Mutating an antibody Fv against an archaeal LuxR-type helix-turn-helix protein

The surface this Fv covers is mostly helical, with a short loop beside an exposed aspartate and tyrosine, and a patch of leucines bordered by basic side chains. It belongs to an archaeal HTH luxR-type domain-containing protein.

Target sequence: MALTDRERQILRLHADGLSDYKIARKLKMETPNVTRSRNNALKKLRCAKADLEFANSLTIHGSRKQ

Starting Fv: VH: EVQLVESGGGLVQPGGSLKLSCAASGFTFSSNFMHWVRQASGKGLEWVGRIKTKRVNYATAYAASMRGRLTISRDDSKNTAFLQMNSLKSDDTAMYYCVIQPIIDGNQWGQGTLVTVSS VL: DIVMTQSPLSLSVTPGEPASISCRSSQSSPYPDAPYYLEWYLQKPGQSPQPLIYLLSNRASGVPDRFSGSGSGTDFTLKIIRVEAEDAGTYYCMQSHEEPRTFGQGTRLEIK

Predicted structure:
């Protein structure tokens, strides 16, 4: 599940320190919709991180290194 | 893996100065705000201040109790944040932590460095 | 400054039983319809605080689903549905809604 363009936009503003209220005003959205979109985006990121950690715990060939 | 390692603590007399460092690794340091939080022995946690990123002009903010006595800075090329403390008082004695706030996983804390101000 | 008040300050729980820790803020959110930016931390003896919950109800990575955060208005709760020995330590709430960020005074959880 990839981040949508709106989700990326919201996460960038969140990372810049804006509250959901101020993000909503800036993007002309309702605050609850910003919150929902941000939480969905965070869930997608947590799932992606967990998948990468799972993949990193696997090794295809410990005896084939070099 | 995220690592934050504070250093520069020690024993200092009232009126003295210290500069604390926070060395970071395992993440993109330059994309994260850096906060300082302190904890006096047997007491609660107190936010000291923070510095934002280059994208937002390295903006700083400080707790009122420390205003005028602190400067927070960072060197993104060295993955290091700094806390300059001046005119230290005995009630500044505490463990000092650097803290980041990533987009996910909640805030990550270093191990702390102890500052003791004793007269 | 927003004052965060935790209760109880101390509790002792039998393994496998639930625990609940309350955190109350001195002010409600100044932003309409915005969630309160509340976080929960666990500090084990000799360690720095570790994140449990951020943005009111989001579990930090590696935190078991037996931990949950909730709340509204000025009243917030951390719940542990089945306490385990590794859960012992001091729990702090923190608001990041306004600067200065402020912490509750802590709740010591002991395991019987």
């Amino acid at each position: 599940m990839a981040l949508t363009d709106r989700e990326r936009q919201i996460l960038r503003l969140h990372a810049d320190g804006l509250s959901d209220y101020k993000i909503a005003r800036k993007l002309k959205m309702e605050t609850p919709n910003v919150t929902r979109s941000r939480n969905n985006a965070l869930k997608k990121l947590r799932c992606a991180k967990a998948d990468l950690e799972f993949a990193n715990s696997l090794t295809i060939h410990g005896s084939r290194k070099q | 893996e995220v690592q934050l390692v504070e250093s520069g603590g020690g024993l200092v007399q009232p009126g003295g100065s210290l500069k604390l460092s926070c060395a970071a690794s395992g993440f993109t340091f330059s994309s994260n705000f850096m906060h300082w939080v302190r904890q006096a022995s047997g007491k609660g946690l107190e936010w000291v201040g923070r510095i934002k990123t280059k994208r937002v002009n390295y903006a700083t903010a400080y707790a009122a109790s420390m205003r005028g006595r602190l400067t927070i800075s960072r060197d993104d090329s060295k993955n290091t944040a700094f806390l300059q403390m001046n005119s230290l008082k005995s009630d500044d004695t505490a463990m000092y932590y650097c803290v980041i706030q990533p987009i996910i996983d909640g805030n990550q804390w270093g191990q702390g460095t102890l500052v003791t101000v004793s007269s | 400054d927003i004052v965060m008040t935790q209760s109880p300050l101390s509790l002792s729980v039998t393994p496998g039983e639930p625990a609940s820790i309350s955190c109350r803020s001195s002010q409600s959110s100044p932003y309409p319809d915005a969630p309160y930016y509340l976080e929960w931390y666990l500090q084990k003896p000799g360690q720095s605080p570790q994140p449990l919950i951020y943005l009111l109800s989001n579990r930090a990575s590696g935190v078991p689903d037996r931990f949950s955060g909730s709340g509204s208005g000025t009243d917030f709760t951390l719940k542990i549905i089945r306490v385990e020995a590794e859960d012992a330590g001091t729990y702090y709430c923190m608001q990041s809604h306004e600067e200065p960020r402020t912490f509750g005074q802590g709740t010591r959880l002991e395991i019987k």

All structures, and every verdict on whether a mutation helps, hurts or preserves binding, are computed rather than measured. Numbering runs sequentially along each chain, and antibody residues are marked VH or VL.

We begin with VH R55D in CDR-H2, where the arginine forms a salt bridge with target D16 and lies against target R12. Relative to the starting design, the mutation is predicted to strongly disfavor complex formation. The mutant cannot be placed reliably, but it presumably trades attraction to D16 for repulsion.

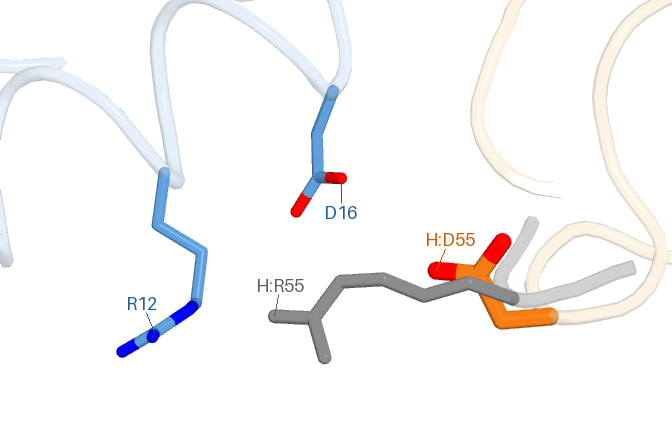
VH R55D is overlaid on the earlier pose beside target R12 and D16, with the old side chain gray, the new one orange and target residues blue. In every panel, a dashed line is a polar contact in that particular model; the text goes by what most predictions agree on, which may be fewer bonds.

VL Y31D replaces a CDR-L1 tyrosine resting on target Y21. Predicted binding strength seems level with the starting design, so the tyrosine stays. The aspartate still touches Y21 and adds a hydrogen bond to target S19, perhaps just compensating for the missing ring.

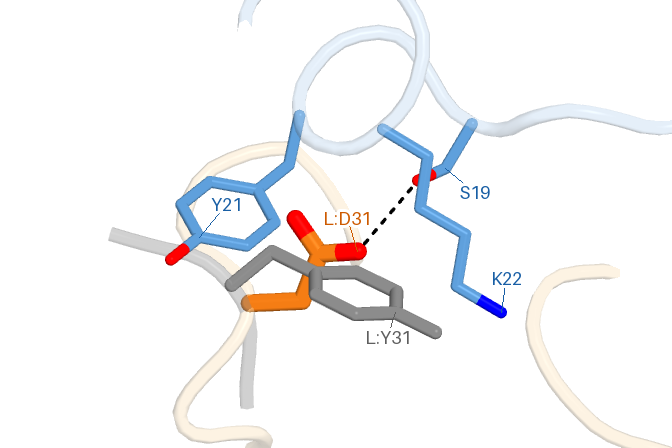
VL Y31D is shown with target S19, Y21 and K22.

VH I103H alters a CDR-H3 isoleucine that sits against target A15. Modelled association is disfavored relative to the start. No dependable pose emerges, though a polar ring may be a poor match for this largely hydrophobic spot.

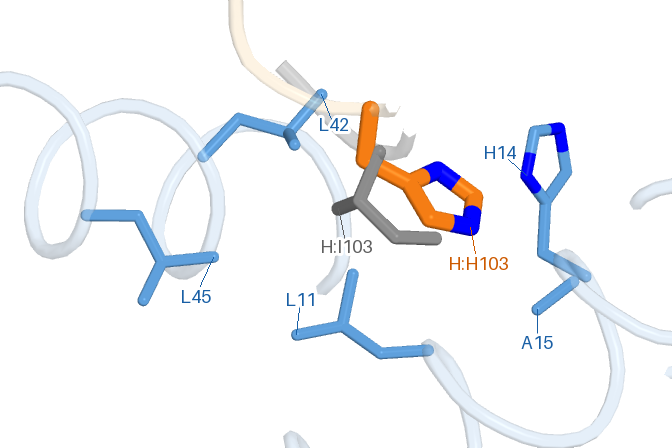
VH I103H is shown with target L11, H14, A15, L42 and L45.

VH F33L removes a CDR-H1 ring covering target D16 and G17. It is expected to leave binding about as is, and is not kept. Leucine only grazes target A15, D16 and G17, while a new hydrogen bond from VH K52 to the D16 backbone may make up the difference.

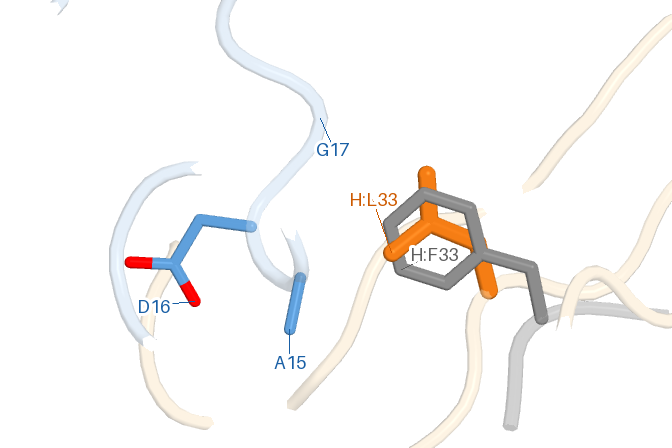
VH F33L is shown with target A15, D16 and G17.

VL D33R reverses the charge of a residue touching target T31 and P32. The prediction is essentially no change in binding, and the aspartate stays. Arginine retains only the P32 contact, which suggests that charge matters little here in this background.

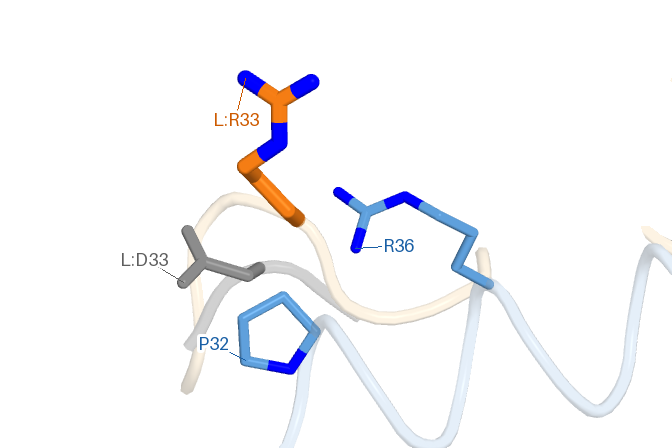
VL D33R is shown with target P32 and R36, the old binder overlaid on the new pose.

VH D105G takes away the CDR-H3 aspartate paired with target K49. In the model this seems to leave complex formation unaffected, and it is not adopted. Glycine makes no lasting contact, so the salt bridge probably contributes little, as is common for ion pairs near solvent.

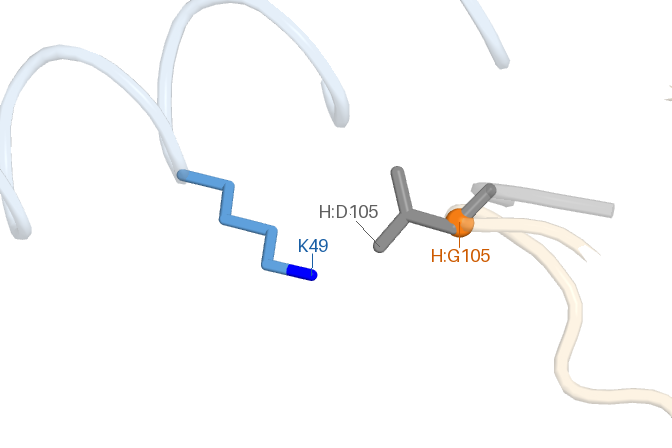
VH D105G is shown with target K49.

VL Y36R changes a CDR-L1 tyrosine that has no consistent contact with the target. Predicted binding is stronger than at the start, making this the best design so far. The arginine lies against target T35, despite the nearby positive charge of target R38, and VL D33 gains hydrogen bonds to target S19 and the D20 backbone. The benefit may come from the loop settling differently as well as from the new contact.

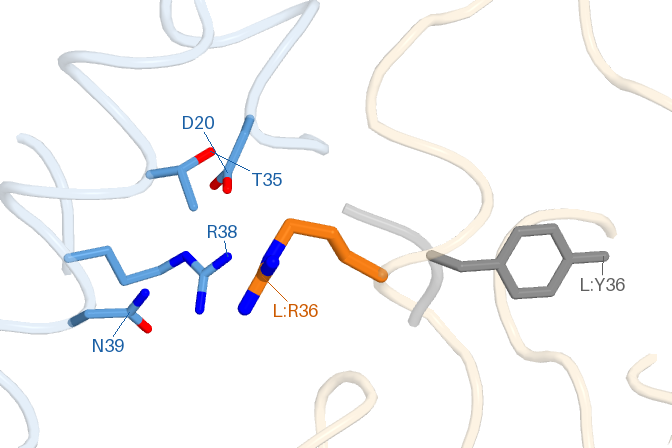
VL Y36R is shown with target D20, T35, R38 and N39.

On that background, VL Y31E replaces the tyrosine lying on target Y21. Modelled association is favored over the best design so far, and the mutation is carried forward. Glutamate keeps the Y21 contact, hydrogen-bonds to target S19 and forms a salt bridge with target K22. Aspartate made no such bridge, so the extra methylene may supply useful reach, although the two were tried in different backgrounds.

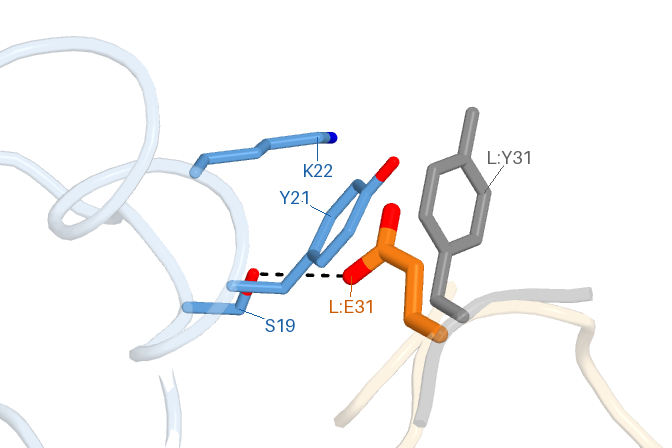
VL Y31E is shown with target S19, Y21 and K22.

VH V56N puts an amide in place of a CDR-H2 valine touching target D16. Binding is expected to stay about the same, and VL Y36R + Y31E remains the best design so far. Asparagine only brushes D16, suggesting that close packing here is dispensable.

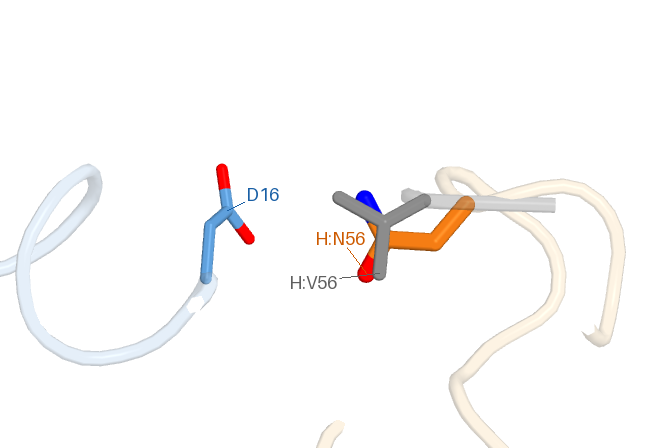
VH V56N is shown with target D16.

VL R36P exchanges the arginine on target T35 for proline. The computed result is a loss of binding strength. Proline finds no stable contact, and VL D33 loses its hydrogen bond to the target D20 backbone, consistent with the arginine helping to seat the loop.

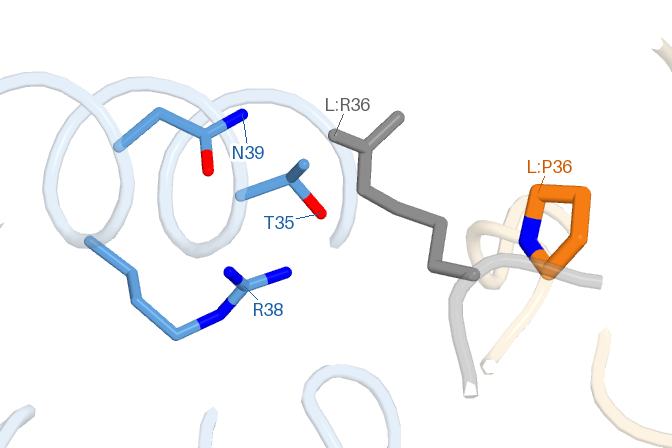
VL R36P is shown with target T35, R38 and N39.

VL E31H replaces the glutamate that engages target S19, Y21 and K22. Relative to the best design so far, it is predicted to disfavor complex formation. Histidine keeps only the Y21 contact, and the missing hydrogen bond and negative charge are the likely cost.

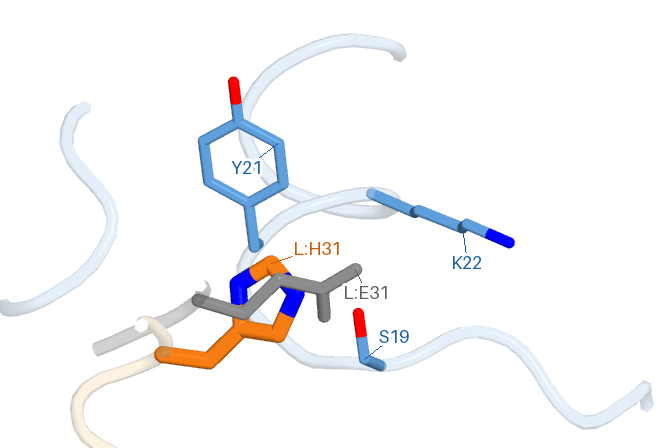
VL E31H is shown with target S19, Y21 and K22.

VL Y37L removes a tyrosine that leans on target S19 and hydrogen-bonds to the target D20 backbone. Computed binding strength is lower than for the best design so far. Leucine merely skims target R38, and VL D33 also loses its bond to D20. The tyrosine's length and hydroxyl probably both help hold this stretch of backbone.

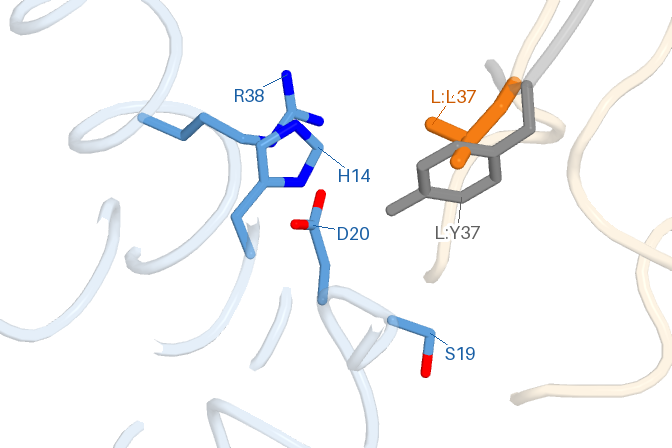
VL Y37L is shown with target H14, S19, D20 and R38.

VL Y54W enlarges a framework tyrosine that initially hydrogen-bonded to target R46 but now hardly reaches it. Predicted association is favored over the best design so far, and the tryptophan is kept. It rests on target L42, and the VH I104 backbone gains a hydrogen bond to R46, while the bridge from VH D105 to target K49 disappears. The larger ring plausibly covers the leucine patch better.

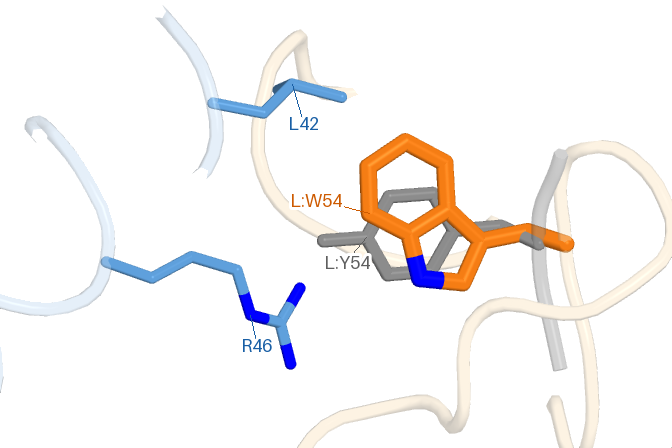
VL Y54W is shown with target L42 and R46.

VL E31V replaces the glutamate, which in the current model contacts target S19 and Y21 but no longer bridges to K22. It is expected to weaken binding greatly. Valine touches Y21 but cannot hydrogen-bond to S19. That again points to a preference for a carboxylate, though the contacts alone do not explain so large a drop.

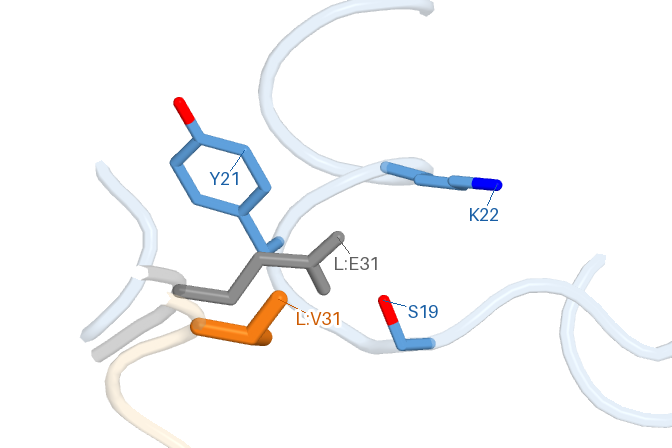
VL E31V is shown with target S19, Y21 and K22.

VH V56N comes up again, now alongside VL W54, with the valine still against target D16. The prediction is no real change in binding, and valine stays. This time asparagine hydrogen-bonds to D16, but VH R55 loses its packing there, so the effects may cancel.

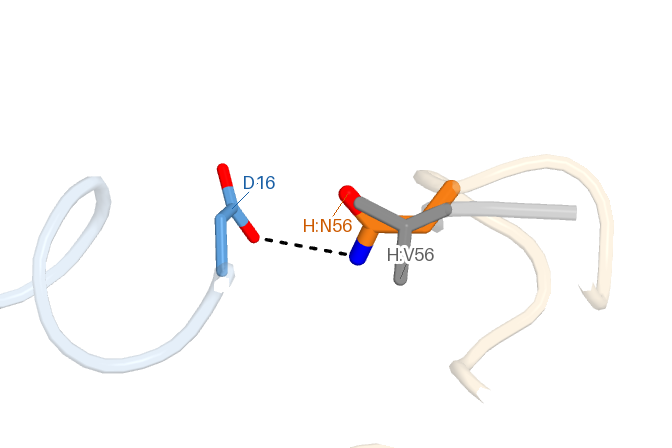
VH V56N is drawn beside target D16.

VH I103M gives a longer, flexible side chain to the position touching target A15. Modelled complex formation seems unaffected, and the mutation is not retained. Methionine reaches target L11, A15 and L42, while VH I104 gives up L42 and leans on target R46, so packing may simply be redistributed.

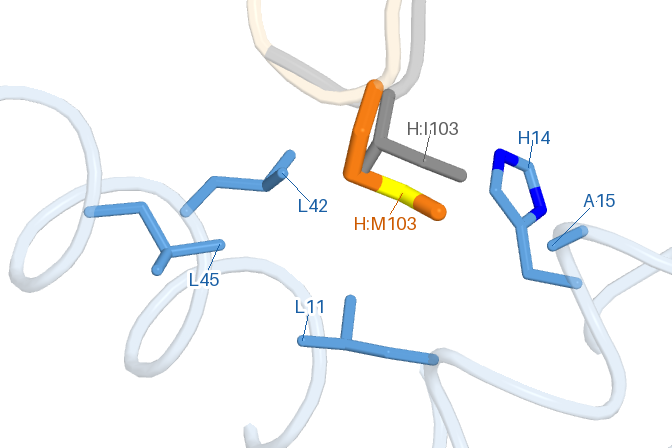
VH I103M is shown with target L11, H14, A15, L42 and L45.

VL W54G strips away the ring lying on target L42. Predicted binding is weaker than for the best design so far. Glycine makes no persistent contact, and VH I104 loses both its L42 packing and its hydrogen bond to target R46. The bridge from VH D105 to target K49 returns, but apparently cannot substitute for aromatic bulk.

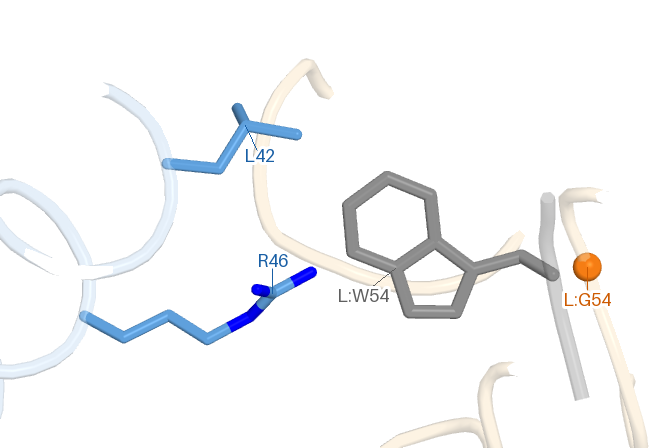
VL W54G is shown with target L42 and R46.

The best design overall is VL Y31E + Y36R + Y54W. It is predicted to bind far better than the starting Fv, with moderate confidence in the modelled interface.

Final Fv: VH: EVQLVESGGGLVQPGGSLKLSCAASGFTFSSNFMHWVRQASGKGLEWVGRIKTKRVNYATAYAASMRGRLTISRDDSKNTAFLQMNSLKSDDTAMYYCVIQPIIDGNQWGQGTLVTVSS VL: DIVMTQSPLSLSVTPGEPASISCRSSQSSPEPDAPRYLEWYLQKPGQSPQPLIWLLSNRASGVPDRFSGSGSGTDFTLKIIRVEAEDAGTYYCMQSHEEPRTFGQGTRLEIK

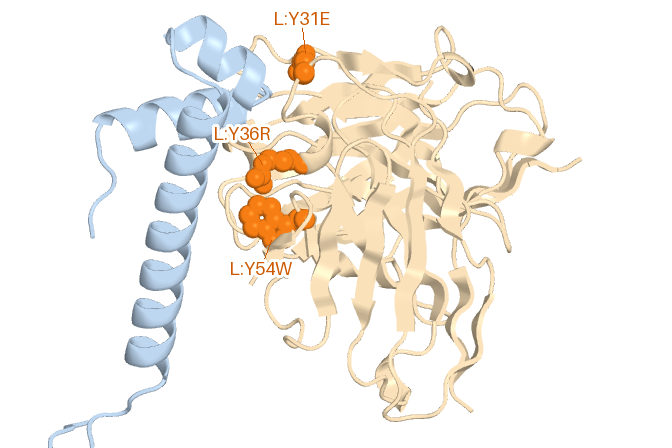
The whole final complex is shown with the target pale blue, the binder pale orange and the side chains that differ from the start as orange spheres.

For this target, the predictions favor a CDR-L1 that grips the stretch from target S19 to Y21, with glutamate at VL 31 and tyrosine at VL 37 supplying hydrogen bonds, and arginine at VL 36 against target T35. Around target A15, L42 and L45 they favor hydrophobic cover: tryptophan at VL 54 and isoleucine or methionine at VH 103, alongside VH I104, which was never varied. At VH 55 they favor keeping the arginine that pairs with target D16.

VH 33, 56 and 105 and VL 33 tolerate the substitutions tried, and extra contacts alone do not guarantee a predicted gain. The models argue most strongly against aspartate at VH 55 and valine at VL 31, and also against histidine at VH 103 or VL 31, proline at VL 36, leucine at VL 37 and glycine at VL 54.